Substitutions in a minibinder against a bacterial DNA methyltransferase

The target, a bacterial site-specific DNA-methyltransferase (adenine-specific): MPFYSPLRYPGGKNKLAEFIASLCVNNKINKCYVEPYAGGASVALYLLLNGYVEEVIINDYDRAIYSFWYSILNYTERFCEKIKNTEVNLANWNKFKNIHSKKEEANLFDLGFATFFLNRTNRSGIITGGPIGGMMQEGKYKIDCRFNDENLIKRIQFIAIHKKNIRLYMMDALCLIEKMQNERKVNNLFFYFDPPYYSKGPLLYMSHYEHDDHKKLSEAIKRINKSKWVVSYDNTREIRELYATCEKREYFLLHTAYKVKKGEEILFISKGLLVPDKVN

The starting design, an 89-residue minibinder: DDDDDSFDTYGIQILRQQAANHRKNFPQLAKNIERVVEALIEGGADSKGFKEAKAIIESDPSLLAKNTRKAFEMAADEAKLRRERAARQ

The site combines the target's N-terminus, M1 to Y4, a helix end and loop from Y46 to E54, and a helix bearing K154, R155, F158 and H162. The binder meets it with helices 1 and 4, while its acidic N-terminal loop lies near target R120, R146 and R155. All structures and binding effects here, however plausible, are computed rather than measured. Each mutant is made from and compared with the reference, the best design so far.

Q: On binder helix 1, Q13 rests against target P2 and N21 hydrogen-bonds to target N50. Is Q13L+N21Y neutral for predicted binding?

A: No, it is strongly detrimental, and the starting design remains the reference. No reliable binding arrangement emerges. Tyrosine may be too bulky beside target N50, but the two effects cannot be separated.

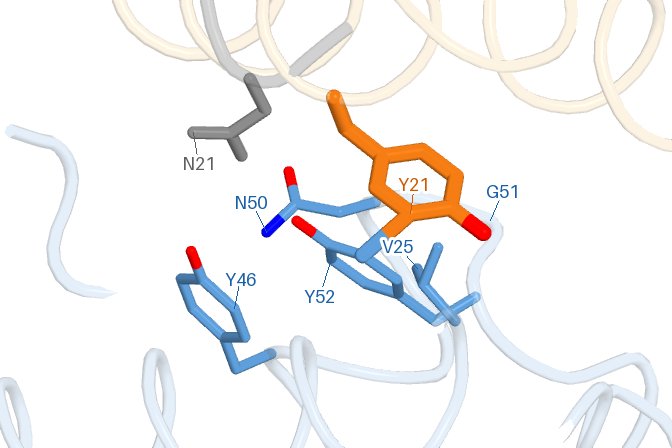
Binder N21Y near target Y46, N50 and Y52, with the old side chain gray, the new one orange and target residues blue. Each close-up shows one of several predicted models, with close polar atoms joined by dashes; the text counts only contacts that most of the models share.

Q: Binder M74, on helix 4, lies against target Q157 and F158. Does M74L tighten or loosen the modelled complex?

A: It loosens the complex and is dropped. Leucine keeps target F158 but loses Q157, suggesting that this shorter, branched side chain cannot span both.

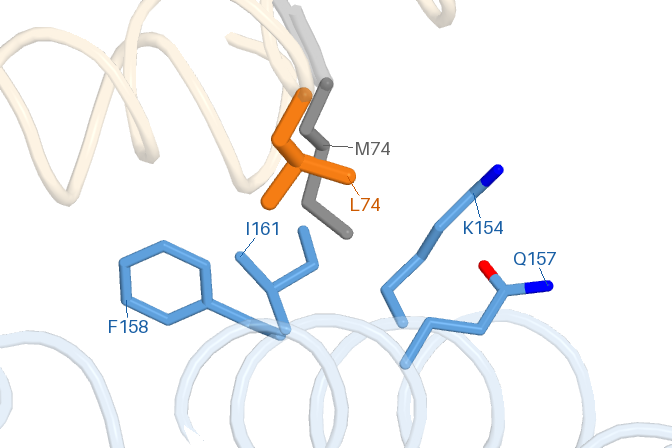
Binder M74L beside target Q157 and F158.

Q: Binder D1 forms a salt bridge with target R146. Binder Y10, on helix 1, hydrogen-bonds to the backbone of target F3 and leans on target K154 and R155. Does D1V+Y10W reduce predicted binding?

A: Yes, sharply, and the reference stands. The mutant cannot be placed with confidence. Losing the aspartate's charge, the tyrosine's hydroxyl or both could be responsible.

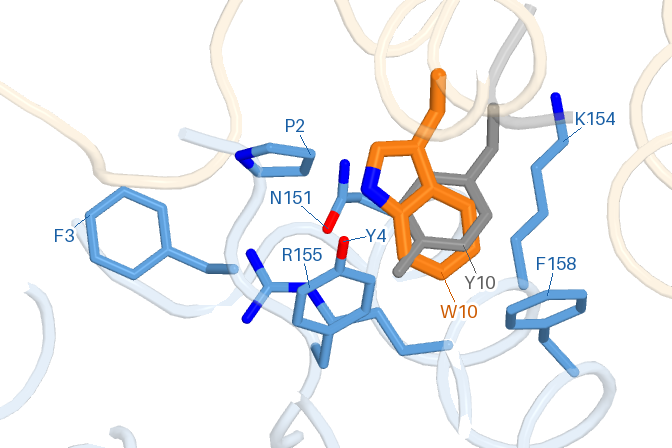
Binder Y10W among target F3, K154, R155 and F158.

Q: Binder D1 and Y10 make those same contacts, and L63, on helix 4, touches target V53 and E54. Is D1L+Y10G+L63F positive, negative or null for predicted affinity?

A: Strongly negative, most likely, so it is discarded. Binder L1 and G10 only graze the target, although F63 adds target G51. The binder shifts, and its D2 loses salt bridges to target R120 and R155 while its D4 picks up R120. Glycine, which removes the aromatic ring and tends to destabilize helices, is a plausible but unproven cause.

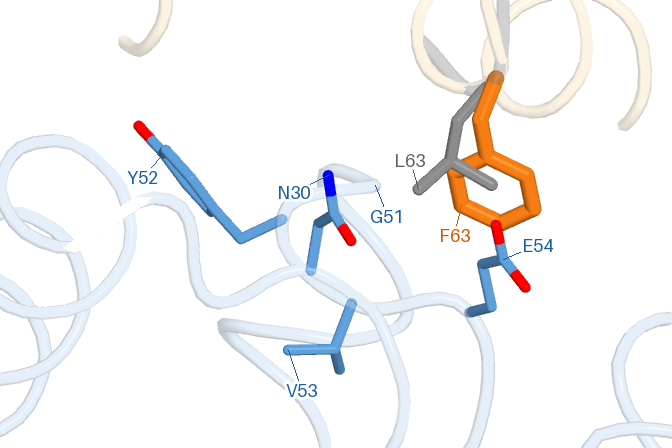
Binder L63F beside target G51, V53 and E54.

Q: Binder Q18, on helix 1, hydrogen-bonds to the backbone of target L49, and binder K70, on helix 4, touches target I161 and H162. Does Q18N+K70R reduce computed affinity?

A: Yes, affinity seems to decrease, and neither substitution is kept. Binder R70 gains a hydrogen bond to target N165 but leaves I161. Binder N18 loses the backbone bond, probably because asparagine is a methylene shorter than glutamine.

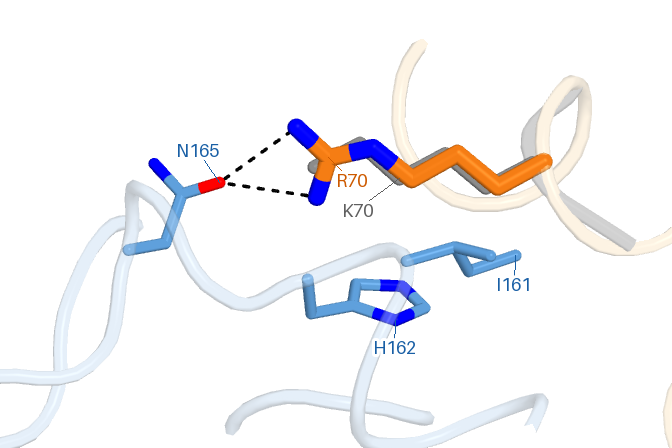
Binder K70R near target I161, H162 and N165.

Q: Binder N67, on helix 4, hydrogen-bonds to the backbone of target L48 and G51. Does N67Q tend to improve or spoil predicted binding?

A: It tends to improve it, and this mutant becomes the reference. Glutamine hydrogen-bonds to the target's L49 backbone and to its H162, while lying along target L49 to G51. The extra length seems to let one amide link two parts of the site.

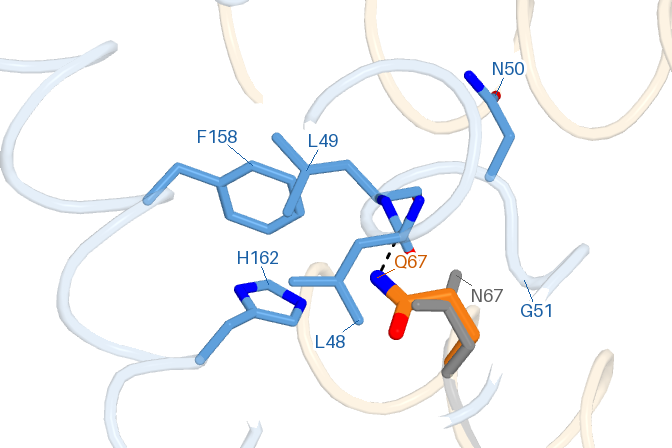
Binder N67Q with target L49, N50, G51 and H162.

Q: Binder D2 now only brushes target F3, binder Y10 still bonds to that residue's backbone, and binder Q67 links target L49 and H162. Is D2M+Y10E+Q67S neutral as far as modelled binding goes?

A: No, it is very detrimental and is set aside. No dependable complex is predicted. Serine is probably too short to make the link, and glutamate cannot supply tyrosine's ring, though each one's share is unknown.

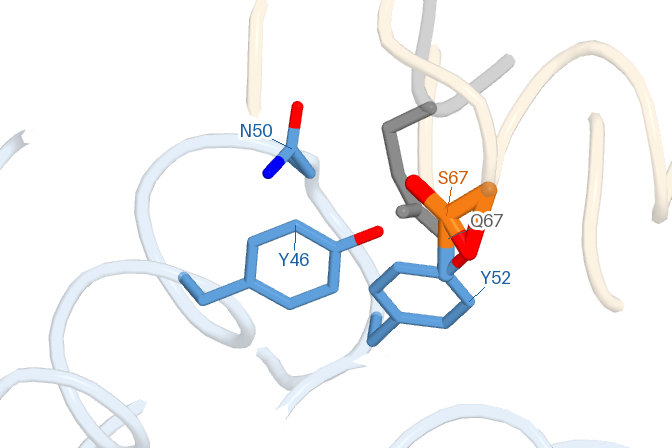
Binder Q67S with target Y46, N50 and Y52, the old binder laid onto the new pose.

Q: Binder N21 hydrogen-bonds to target Y46 and N50, binder L63 covers target G51, V53 and E54, and binder A71, on helix 4, meets target F158. Does N21Y+L63Y+A71M tighten or loosen the modelled complex?

A: It loosens it greatly, so the reference stays. The binder's placement becomes uncertain. Every substitution adds bulk at an existing contact, making crowding a reasonable guess.

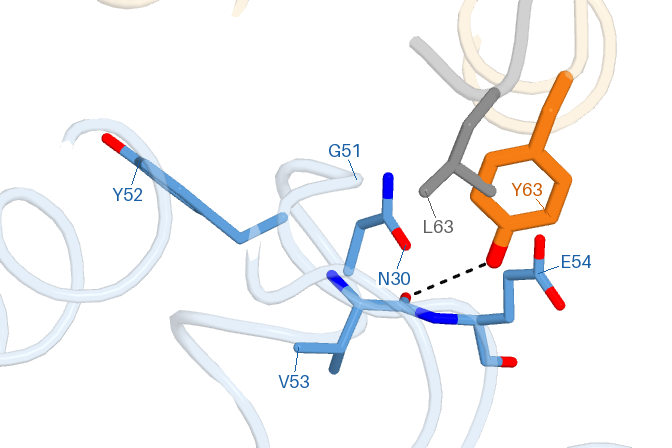
Binder L63Y near target G51, V53 and E54.

Q: Binder D2 grazes target F3, binder L64 on helix 4 touches target G51, and binder M74 spans target K154, Q157 and F158. Does D2E+L64Y+M74Y reduce predicted binding?

A: Yes, by a wide margin, and it is rejected. Locally there are gains: E2 forms salt bridges with target R120 and R155, Y64 adds target Y52, and Y74 bonds to the backbone of target K154. However, binder I14 loses target P2 and Y4, and binder D4 loses its bond to target N151. Accommodating the larger residues may pull other parts of the binder away.

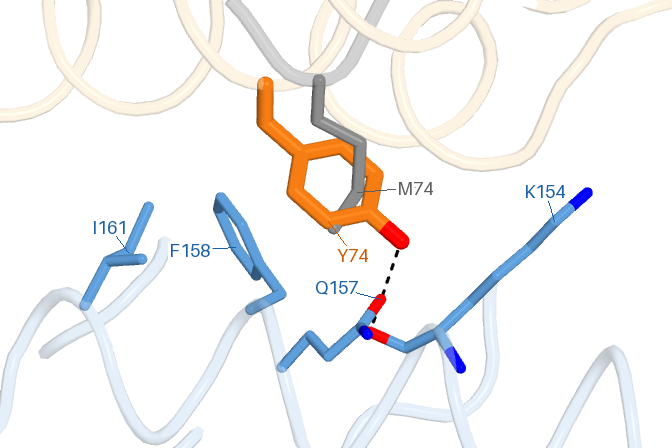
Binder M74Y beside target K154, Q157 and F158.

Q: Binder L64 sits against target G51. Would you rate L64P positive, negative or null for predicted affinity?

A: Null, most likely, so the reference keeps leucine. Proline still touches target G51. Binder N21 gains contacts while binder D4, Y10 and Q13 lose some, and these changes may roughly cancel.

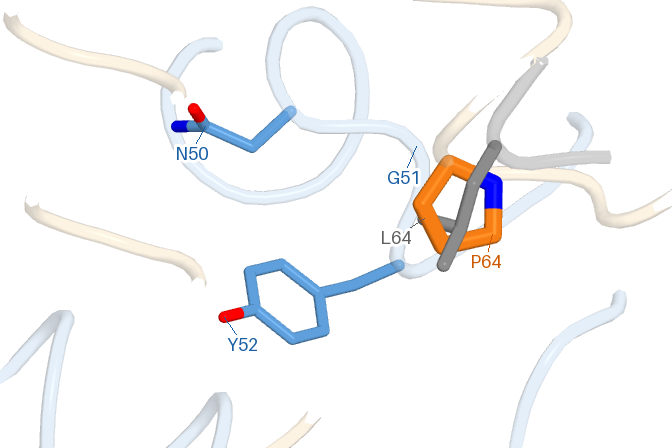
Binder L64P near target N50, G51 and Y52.

Q: Binder K48, on helix 3, and D77, on helix 4, have no lasting target contact, while M74 lies across target K154, Q157 and F158. Does K48P+M74F+D77E reduce computed affinity?

A: No, affinity seems to increase, and all three enter the reference. F74 keeps methionine's partners and adds target I161, which binder K70 gives up, and binder Y10 gains target F158. Since P48 and E77 stay off the target, the ring's broader nonpolar surface is a plausible explanation, but its effect is not isolated.

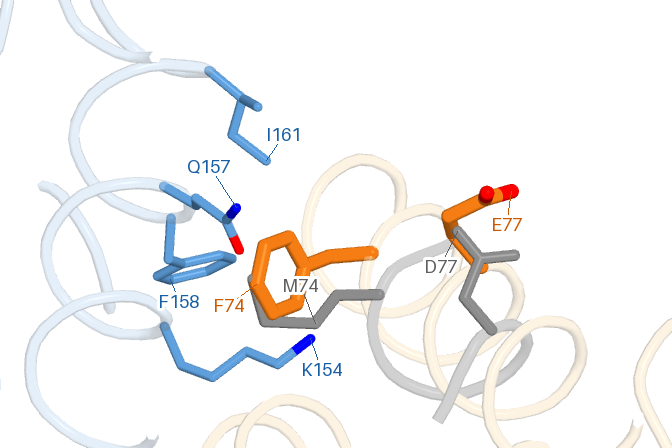
Binder M74F+D77E with target K154, Q157, F158 and I161.

Q: In this reference, binder D2 forms salt bridges with target R120 and R155, and binder T68, on helix 4, has no regular target partner. Does D2K+T68A tend to improve or spoil predicted binding?

A: It tends to improve it, and both are carried forward. K2 only skims target F3 and R146, and A68 stays out of contact. These contacts do not explain the gain, though neighboring binder aspartates may take over the arginines.

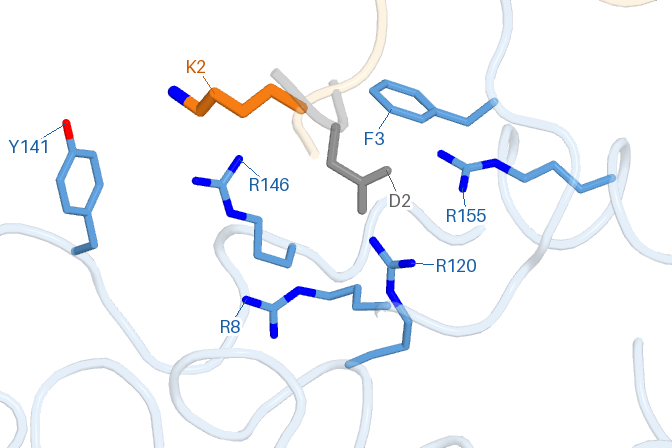
Binder D2K near target F3, R120, R146 and R155.

Q: Binder I14, on helix 1, nestles among target P2, Y4 and F158, and binder E78, on helix 4, touches target K154. Is I14V+E78Q neutral for predicted binding?

A: No, it is detrimental and is not kept. Valine retains only target F158, while glutamine still touches target K154. Poorer filling of the nonpolar patch is a likely cost, and removing a negative charge beside lysine may contribute.

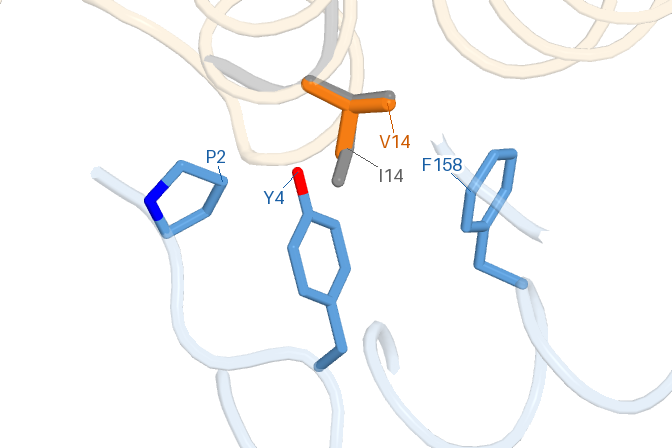
Binder I14V with target P2, Y4 and F158.

Q: Binder H22, on helix 1, hydrogen-bonds to the backbone of target N50 and leans on target Y52. Does H22L tighten or loosen the modelled complex?

A: It loosens it, so histidine stays. Leucine cannot make that bond and holds no stable contact. Gains elsewhere, including a salt bridge from binder R85 to target E150, apparently do not compensate.

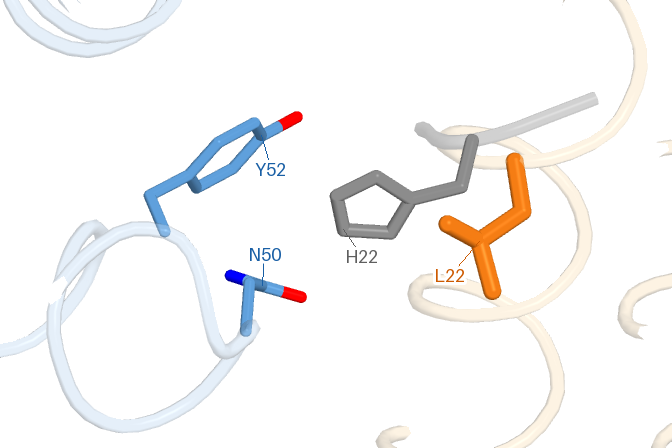
Binder H22L beside target N50 and Y52.

Q: Binder Q18 still bonds to the backbone of target L49. Does Q18H reduce predicted binding?

A: Yes, it does, and glutamine is retained. Histidine rests against target N50 but misses the backbone bond, as asparagine does. The bond seems to need glutamine's reach and flexibility.

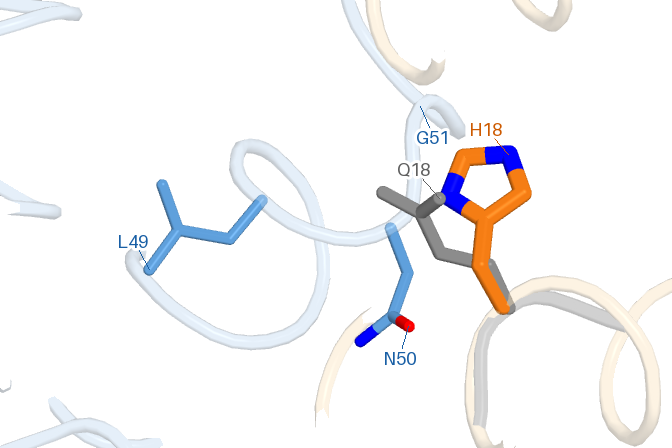
Binder Q18H near target L49, N50 and G51.

Q: Binder N21 bonds to target Y46 and N50, binder L63 covers target G51, V53 and E54, and binder L64 grazes target N50 and G51. Is N21H+L63K+L64V positive, negative or null for predicted affinity?

A: Strongly negative, most likely, and the reference is unchanged. H21 keeps the bond to target Y46 but not to N50, and touches target Y52, which binder H22 loses. K63 forms a salt bridge with target E54 but approaches target K31, and V64 makes little contact. Charge repulsion and disturbed helix 1 contacts may both matter.

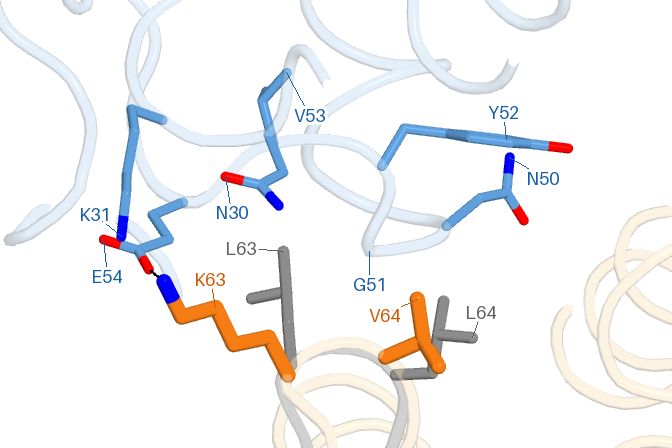
Binder L63K+L64V with target K31, G51, V53 and E54.

The best design carries D2K+K48P+N67Q+T68A+M74F+D77E and is predicted to bind far better than the start, with a confidently modelled interface: DKDDDSFDTYGIQILRQQAANHRKNFPQLAKNIERVVEALIEGGADSPGFKEAKAIIESDPSLLAKQARKAFEFAAEEAKLRRERAARQ

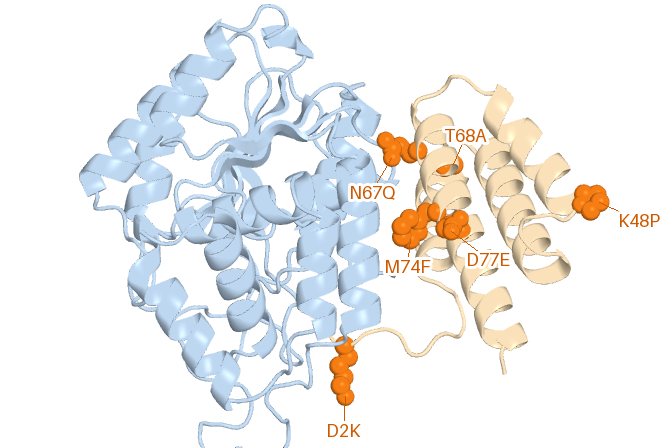
The whole final complex, with the target pale blue, the binder pale orange and side chains that differ from the start as orange spheres.

The predictions favor a nonpolar center around target F158, made of binder Y10, I14, A71 and F74. Tyrosine at 10 also bonds to the target backbone, and isoleucine at 14 reaches target P2 and Y4. Position 74 appears to want a broad hydrophobic side chain: leucine falls short, and tyrosine fares badly in the one combination tried.

Around target L49 and N50, they favor hydrogen-bonding side chains of suitable length, namely binder Q18, N21, H22 and Q67, the last also engaging target H162. At the edges, binder L63 covers target V53 and E54, and binder D1 and D3 pair with target arginines, so position 2 need not be acidic. Position 64 tolerates proline.

The predictions argue against giving up the backbone bonds at binder positions 18 and 22. Less certainly, because those substitutions come in groups, they also disfavor replacing binder Y10, shrinking I14, enlarging N21 or putting a positive charge at 63.